Interviewer: We have an antibody Fv and its target, the molybdopterin synthase sulfur carrier subunit from Ovalentaria.

Target sequence: MCGSLGVRGAAPDERSVWWFFMTAQVLVLYFAKSAELTGRKEEELPDVPTPISSGDLWRLLLRRHPRLSALQHHVVLAVRQQYVAVGDQVVTLADGDEVAVVPPLSGG

Starting design: VH: QVQLVQSGAEVKKPGASVKVSCKAFGYTSTNLEIHWVRQAPGQGLEWVGWIKFNSGRTKYAQKFQGRVTMTRDTSISTAYMELSRLRSDDTAVYYCARPAGYTVTPGMAVWGQGTMVTVSS VL: DIQMTQSPSSVSASVGDRVTIACRASQDVVSYLNWYQQRPGKAPQLLIYAASSLGSGVPSRFSGSGSGTDFTLTINSLQPEDFATYYCQQHLTGSRTFGGGTKLEIK

This is the structural model for those sequences.
Amino acid sequence: MCGSLGVRGAAPDERSVWWFFMTAQVLVLYFAKSAELTGRKEEELPDVPTPISSGDLWRLLLRRHPRLSALQHHVVLAVRQQYVAVGDQVVTLADGDEVAVVPPLSGG
Amino acid sequence: QVQLVQSGAEVKKPGASVKVSCKAFGYTSTNLEIHWVRQAPGQGLEWVGWIKFNSGRTKYAQKFQGRVTMTRDTSISTAYMELSRLRSDDTAVYYCARPAGYTVTPGMAVWGQGTMVTVSS
Amino acid sequence: DIQMTQSPSSVSASVGDRVTIACRASQDVVSYLNWYQQRPGKAPQLLIYAASSLGSGVPSRFSGSGSGTDFTLTINSLQPEDFATYYCQQHLTGSRTFGGGTKLEIK
């Protein structure tokens, strides 16, 4: 269960999604321009912190592949096939989850 | 309340192995990640590695790769750290620890009481 | 593994003083940086998480700041119980490396 700090009071244990010490092994999928910029279609990341904001997740990808900066401000992520805007949205990741890098559509 | 209880102190000779246990009490979730941290006398904290309870997946600090093995027994909620080919500079207190939660949620950072391992000839 | 460098290694201060402790990471750790307090003979306890968020029950005289590679722990108006050793730790990667520690001693 993923939520903002406003929902993380002394309430039920599911609000413990703010555990920064957990890790997840995720499969990153690179589409279109992102595959070109990284030189690969996919990549396993063995130790992503979870929960993590979509902005921080993007920052991790930029650290591994600096050329992805060409897509900065224009890319959307998909976590388990659900679109997530790059920003403050917090996601919880589990081992085996897929994270797709989806560049902007042009001429849609 | 969550508590981590470790096995007792060990005295070992160089070249031997030691296996330290860490039993979790008061924890009902299988999504548990146990870290091992050591501290030599008068020295700082040194992260050794972690194990995930539900999968058994591990990660070790580079310094210990090849000499440390972490395992767990989910039926008794116990994690283990085994360090082989012991040297005198492995003399330290070894802690197990559960990662901290956020302060707005009732999760807590929990450390075991520590296990002194002394390696001397 | 990401290396964490703390400075100073020790500091002498009096009750009521303001103390700052620095921590530098060898690589960008965003804000995935914890601070721990260890009193003599005790296991470490979480003080600050996510670079700036106070752990449960931690007095407001403690604060953390920074992001990326440079982080600071500040203790305002030192109390007798604050004389301890302080460690930073990154947790952006699965390796959870610690800084070398800063011992805070009574002057």
């Amino acid at each position: 269960m993923c939520g903002s700090l406003g929902v993380r009071g002394a309430a039920p244990d599911e609000r413990s999604v703010w555990w920064f010490f957990m890790t997840a092994q995720v499969l990153v999928l690179y589409f279109a321009k992102s595959a070109e910029l990284t030189g690969r279609k996919e990549e396993e990341l063995p130790d992503v912190p979870t929960p993590i904001s979509s902005g921080d997740l993007w920052r991790l990808l930029l650290r591994r592949h600096p050329r992805l900066s060409a897509l900065q401000h224009h890319v959307v992520l998909a976590v388990r096939q659900q679109y997530v805007a790059v920003g403050d949205q917090v996601v919880t990741l589990a081992d085996g989850d897929e994270v797709a890098v989806v560049p902007p559509l042009s001429g849609g | 309340q969550v508590q981590l209880v470790q096995s007792g102190a060990e005295v070992k000779k160089p070249g031997a192995s030691v296996k330290v246990s860490c039993k979790a009490f008061g924890y009902t979730s299988t999504n548990l990640e146990i870290h091992w941290v050591r501290q030599a006398p008068g020295q700082g904290l040194e992260w050794v590695g972690w194990i995930k309870f539900n999968s058994g997946r591990t990660k070790y600090a580079q310094k210990f790769q090849g000499r440390v093995t972490m395992t767990r027994d989910t039926s008794i909620s116990t994690a283990y750290m085994e360090l082989s080919r012991l040297r005198s500079d492995d003399t330290a207190v070894y802690y197990c620890a559960r990662p901290a939660g956020y302060t707005v949620t009732p999760g807590m950072a929990v450390w075991g009481q520590g296990t002194m391992v002394t390696v001397s000839s | 593994d990401i290396q964490m460098t703390q400075s100073p290694s020790s500091v002498s201060a009096s009750v009521g003083d303001r103390v700052t402790i620095a921590c530098r990471a060898s690589q960008d750790v965003v804000s995935y940086l914890n601070w721990y307090q260890q009193r003599p003979g005790k296991a470490p306890q979480l003080l600050i998480y996510a670079a700036s968020s106070l752990g449960s029950g931690v007095p407001s005289r403690f604060s953390g700041s920074g992001s990326g590679t440079d982080f600071t722990l500040t203790i305002n108006s030192l109390q007798p119980e604050d004389f301890a050793t302080y460690y930073c730790q990154q947790h952006l990667t699965g390796s959870r490396t610690f800084g070398g520690g800063t011992k805070l001693e009574i002057k």

How does the antibody sit?

Designer: Numbering sequentially along each chain, heavy-chain Glu33 hydrogen-bonds to target Thr23, while basic CDR-H2 residues pair with target Asp47 and Asp95. CDR-H3 and CDR-L3 meet target Phe21, and CDR-L1 lies against the target helix bearing Asp56, Arg59 and Arg63. All structures and outcomes here come from computation, with nothing measured.

Interviewer: The first round is light-chain G94R, in CDR-L3. What happens?

Designer: It is predicted to impair binding severely, so the start remains our baseline. The Gly94 backbone hydrogen-bonds to target Asp47, and with arginine no reliable pose emerges. There may be no room for a large side chain.

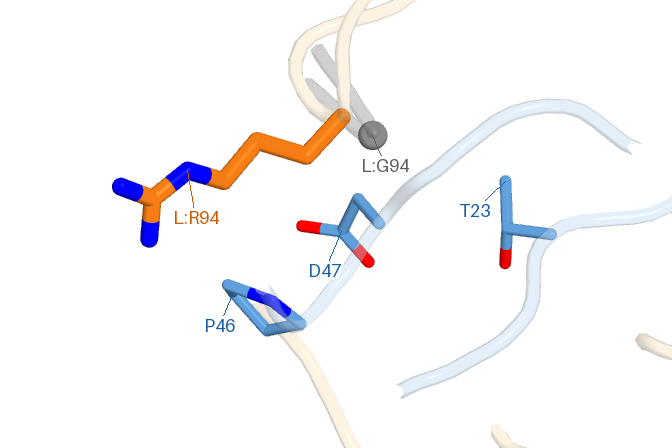
Light-chain G94R, with the old side chain gray, the new one orange, and target Thr23, Pro46 and Asp47 blue. Here and below, any dashes link polar atoms that lie close in one sampled model; the text follows the consensus of the predictions, so the two can differ.

Interviewer: And light-chain H91Y, in the same loop?

Designer: It ranks higher and becomes the baseline. Both rings rest against target Phe21, but the pose shifts: heavy-chain Pro99 gains target Met22, while light-chain Gln27 loses its hydrogen bond to target Arg63. The larger ring may suit this hydrophobic patch better.

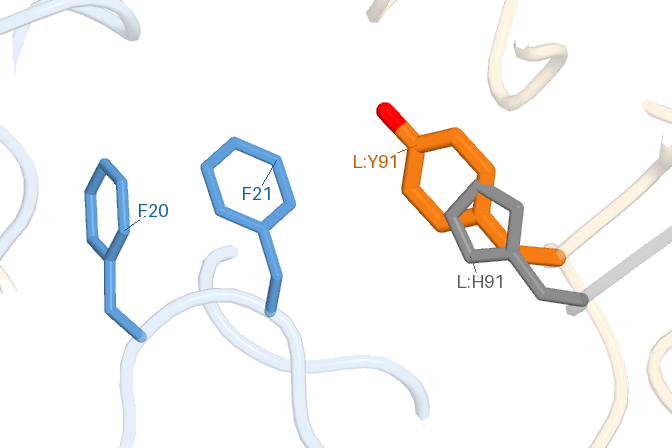
Light-chain H91Y beside target Phe20 and Phe21.

Interviewer: What about its neighbor, light-chain L92D?

Designer: Predicted binding is sharply reduced, and leucine stays. It lies against target Leu60, whereas the aspartate variant cannot be placed with confidence. A short side chain may hold its charge too close to that nonpolar surface.

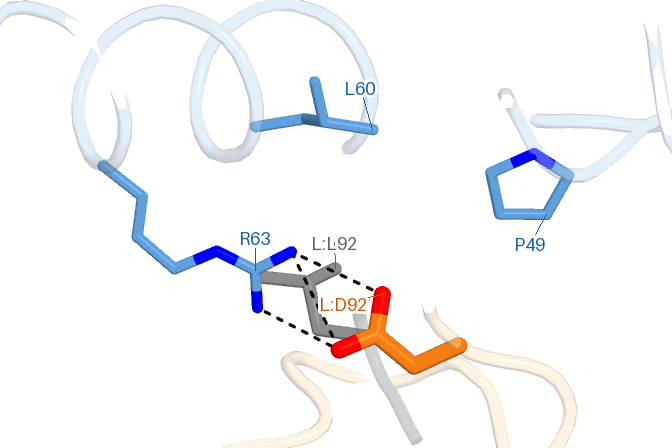
Light-chain L92D with target Pro49, Leu60 and Arg63.

Interviewer: How does heavy-chain K52G fare, in CDR-H2?

Designer: It ranks far lower and is dropped. Lys52 forms a salt bridge with target Asp95 and a hydrogen bond to the target Thr23 backbone. Glycine can supply neither side-chain interaction, which probably explains why no dependable pose remains.

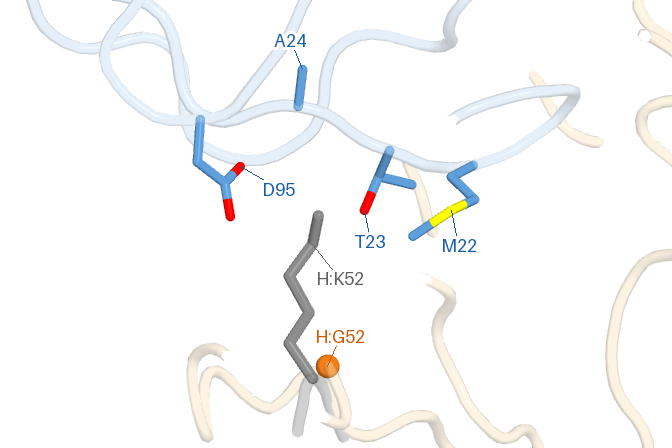
Heavy-chain K52G laid onto the earlier pose, near target Thr23 and Asp95.

Interviewer: And heavy-chain E33N, in CDR-H1?

Designer: It is predicted to be very damaging, so glutamate stays. Glu33 touches target Met22 and hydrogen-bonds to both the backbone and side chain of target Thr23. Asparagine leaves the pose uncertain, perhaps because it is too short to make those bonds.

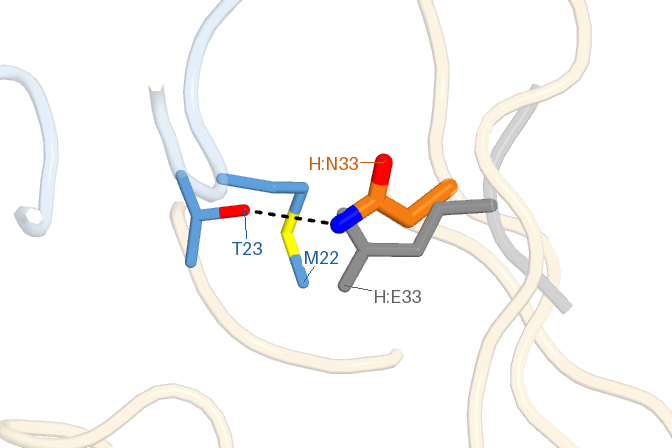
Heavy-chain E33N beside target Met22 and Thr23.

Interviewer: What does heavy-chain R57Q do, in CDR-H2?

Designer: It ranks lower and is set aside. Arg57 hydrogen-bonds to target Gln25 and the Pro46 backbone, and pairs with target Asp95. Glutamine, shorter and neutral, only grazes the first two and loses the salt bridge.

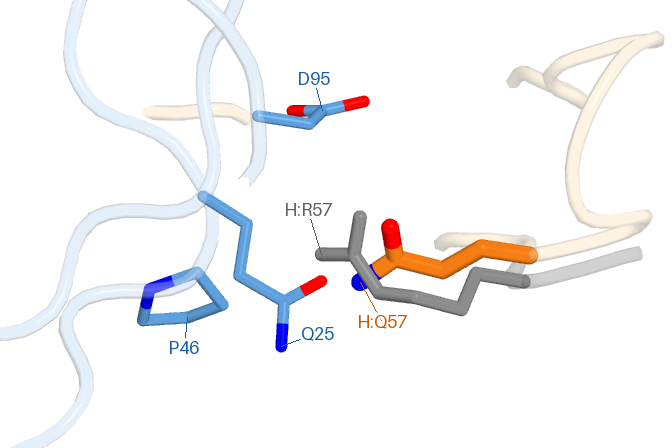
Heavy-chain R57Q with target Gln25, Pro46 and Asp95.

Interviewer: And light-chain D28N, in CDR-L1?

Designer: Predicted binding is reduced, so aspartate stays. Its backbone hydrogen-bonds to target Arg63, while asparagine makes no lasting contact. The pose shifts, and the losses include the bridge from heavy-chain Arg57 to target Asp95. Negative charge may help position this loop against the basic stretch of helix.

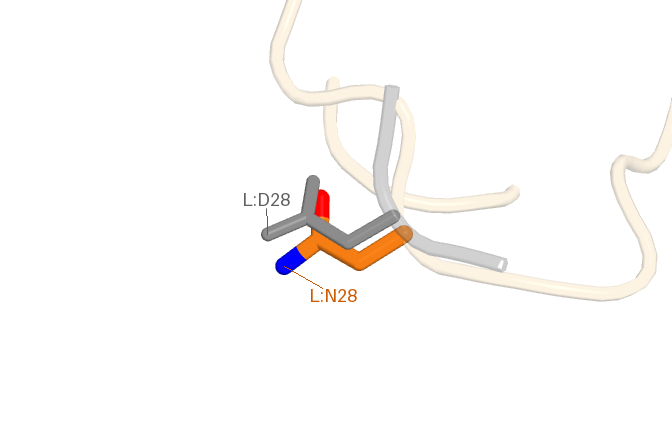
Light-chain D28N, with the old binder laid onto the new pose.

Interviewer: What about heavy-chain G107M, in CDR-H3?

Designer: It is predicted to be tolerated, but the baseline stands. Glycine only brushes target Phe21, and methionine finds no stable partner as the pose shifts, so this position seems to contribute little.

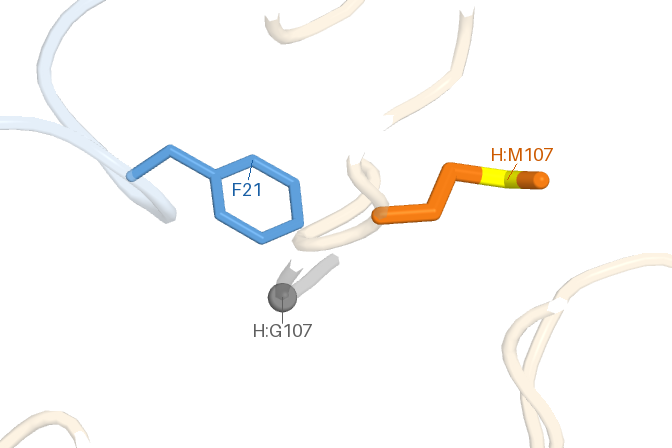
Heavy-chain G107M near target Phe21.

Interviewer: And the framework change light-chain Y49A?

Designer: Predicted binding is essentially unchanged, and tyrosine is retained. Its ring contacts target Phe21. Alanine gives that up and the pose moves, suggesting the contact is dispensable.

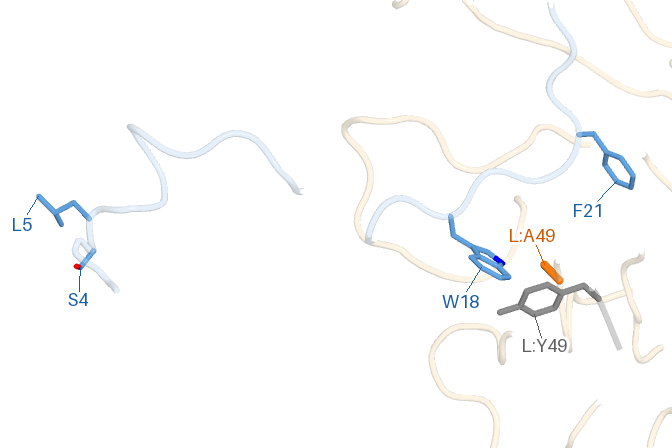
Light-chain Y49A with target Ser4, Leu5, Trp18 and Phe21.

Interviewer: How does heavy-chain E33P rank?

Designer: Far lower, so it is discarded. No convincing pose forms. Proline cannot reproduce glutamate's hydrogen bonds to target Thr23, and it may also distort the loop.

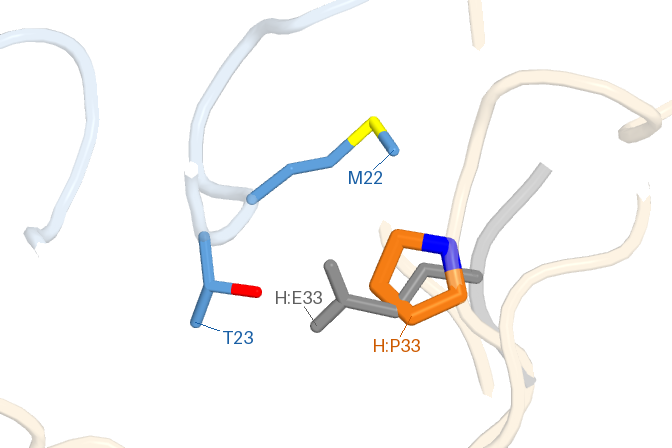
Heavy-chain E33P laid onto the earlier pose, beside target Met22 and Thr23.

Interviewer: And heavy-chain E33L?

Designer: It is predicted to impair binding greatly, and glutamate stays again. Leucine could in principle sit against target Met22, yet it yields no trustworthy pose. This baseline appears to depend on the polar bonds to target Thr23.

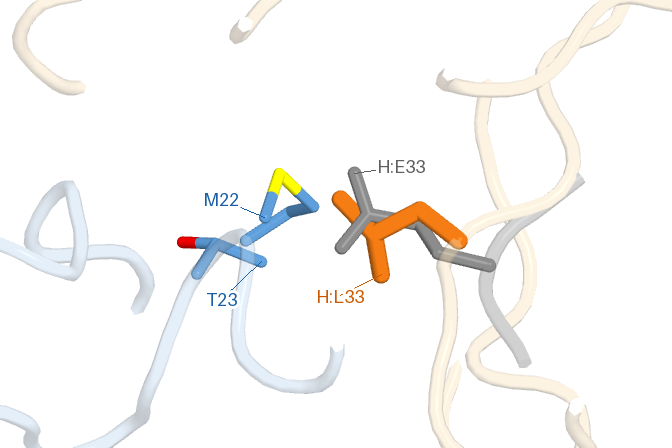
Heavy-chain E33L near target Met22 and Thr23.

Interviewer: What does light-chain V30L do, in CDR-L1?

Designer: It is predicted to improve binding greatly and becomes the baseline. Valine touches target Arg59, and leucine reaches target Asp56 as well. Elsewhere, light-chain Arg96 gains a hydrogen bond to the target Met22 backbone. The longer side chain probably fits more snugly along the helix.

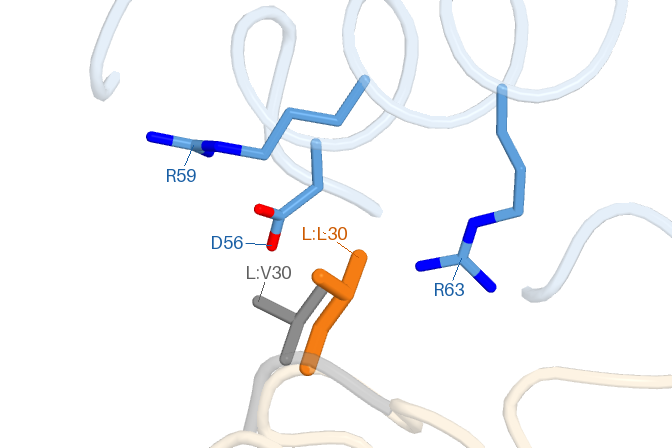
Light-chain V30L with target Asp56, Arg59 and Arg63.

Interviewer: And light-chain R96L, in CDR-L3?

Designer: That is predicted to be advantageous and is carried forward. Arginine hydrogen-bonds to the backbone of target Phe21 and Met22, whereas leucine nestles against that methionine, a plausible hydrophobic match. The pose shifts too: heavy-chain Glu33 releases target Thr23, touching target Phe21 and bonding to the Met22 backbone instead.

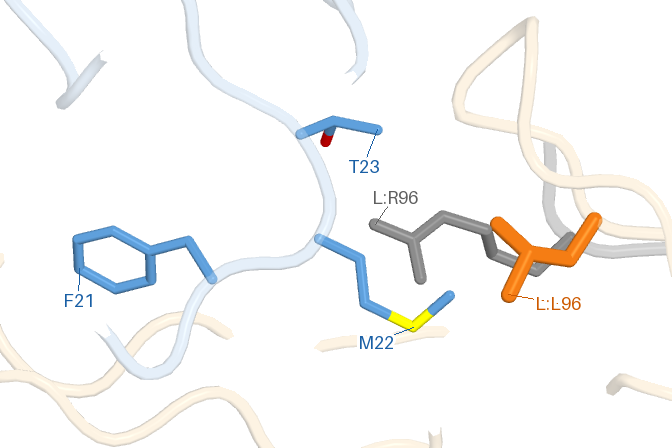
Light-chain R96L beside target Phe21, Met22 and Thr23.

Interviewer: How about heavy-chain L32Y, in CDR-H1?

Designer: It ranks about level and is not adopted. Leucine skims target Phe20 and Phe21, while tyrosine settles against Phe20 and nearby heavy-chain residues gain contacts. The contacts don't explain why no benefit follows.

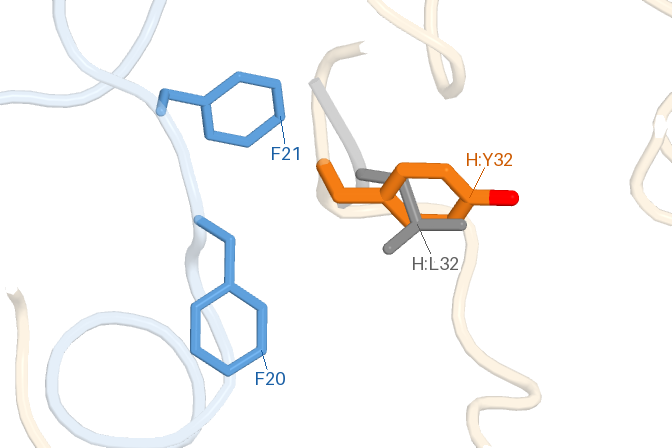
Heavy-chain L32Y near target Phe20 and Phe21.

Interviewer: What happens in the round with light-chain L30K?

Designer: Predicted binding is strongly reduced, so leucine stays. In this baseline it rests against target Asp56 and Arg63. Lysine still reaches Asp56 but puts positive charge near target Arg59 and Arg63, and light-chain Asp28 loses its backbone bond to the latter. Repulsion is the likely cause.

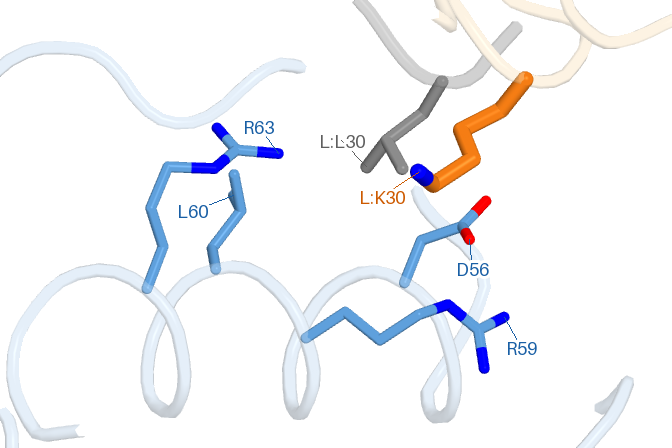
Light-chain L30K with target Asp56, Arg59, Leu60 and Arg63.

Interviewer: And light-chain Y32I, also in CDR-L1?

Designer: It ranks far lower and is dropped. Tyrosine contacts target Pro49, Ile52 and Asp56, hydrogen-bonding to the aspartate. Isoleucine keeps only the first two, and heavy-chain Arg57 loses its bridge to target Asp95. Despite gains elsewhere, tyrosine's reach and hydroxyl seem important.

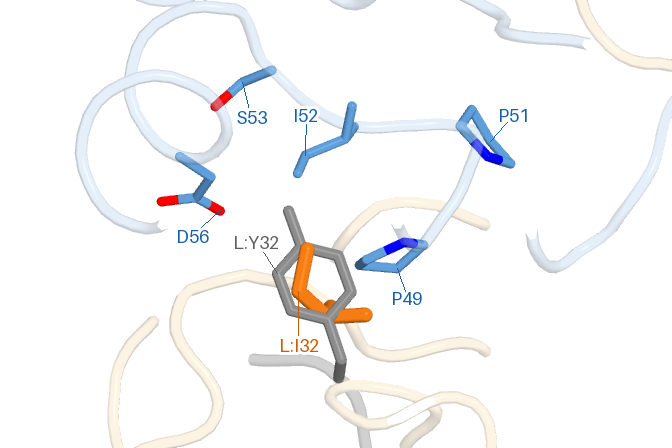
Light-chain Y32I beside target Pro49, Ile52 and Asp56.

Interviewer: What about heavy-chain E33I?

Designer: It is predicted to be tolerated, though the baseline keeps glutamate. Isoleucine preserves the contact with target Phe21 and loses the hydrogen bond to the Met22 backbone. The earlier changes here came while Glu33 held target Thr23, so the shifted pose may have relaxed the need for it. Isoleucine's own shape could also matter.

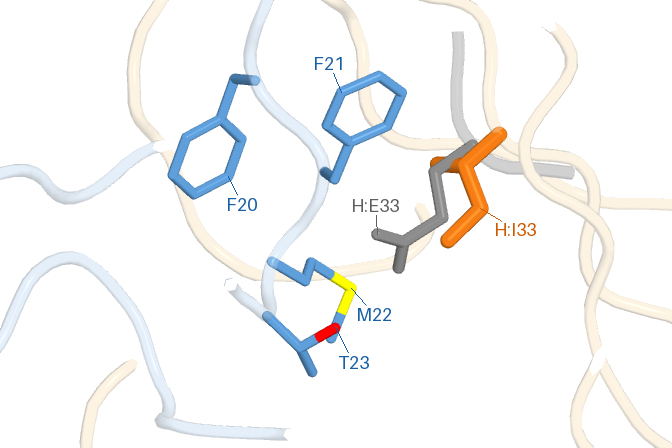
Heavy-chain E33I with target Phe20, Phe21, Met22 and Thr23.

Interviewer: And light-chain L92E?

Designer: Predicted binding is about the same, and leucine remains. Leucine now touches target Pro49, while glutamate forms a salt bridge with target Arg63 instead. Its extra length may let it reach a partner that aspartate could not, although the baselines also differ.

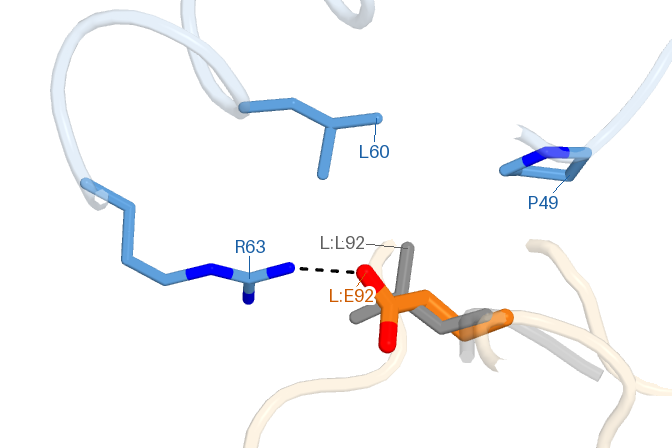
Light-chain L92E near target Pro49, Leu60 and Arg63.

Interviewer: Which design ranks highest overall?

Designer: The one carrying light-chain V30L/H91Y/R96L. It ranks far above the start, and its interface is predicted with confidence.

Its sequence: VH: QVQLVQSGAEVKKPGASVKVSCKAFGYTSTNLEIHWVRQAPGQGLEWVGWIKFNSGRTKYAQKFQGRVTMTRDTSISTAYMELSRLRSDDTAVYYCARPAGYTVTPGMAVWGQGTMVTVSS VL: DIQMTQSPSSVSASVGDRVTIACRASQDVLSYLNWYQQRPGKAPQLLIYAASSLGSGVPSRFSGSGSGTDFTLTINSLQPEDFATYYCQQYLTGSLTFGGGTKLEIK

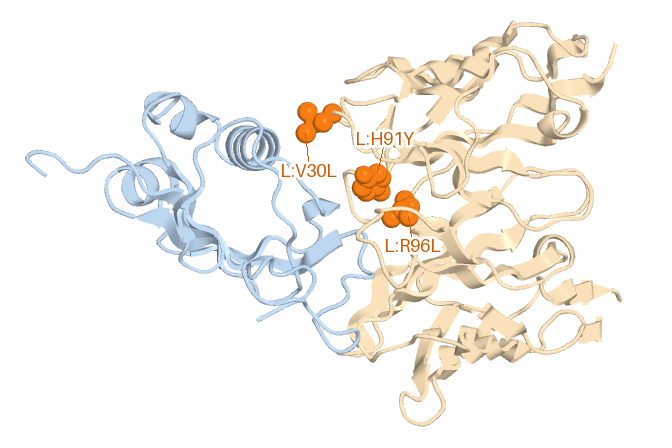
The whole final complex, with the target pale blue, the binder pale orange and the side chains of light-chain V30L/H91Y/R96L as orange spheres.

Interviewer: So what does this target want from a binder?

Designer: Along the target helix, the predictions favor light-chain Leu30 for packing, Tyr32 for its bond to target Asp56, and an acidic Asp28 near target Arg63. Around target Met22, they favor an aromatic Tyr91 and a nonpolar Leu96 in the light chain. The target's acidic Asp47 and Asp95 are met by long, basic heavy-chain residues, notably Lys52 and Arg57.

They disfavor removing those charges, placing lysine at light-chain position 30, or replacing light-chain Gly94 with arginine. Light-chain position 92 accepts leucine or, in the final pose, glutamate, while aspartate fares badly in the earlier one. Heavy-chain position 33 seems to need glutamate while it bonds to target Thr23, but accepts isoleucine after the shift, so each change is best judged against the current pose.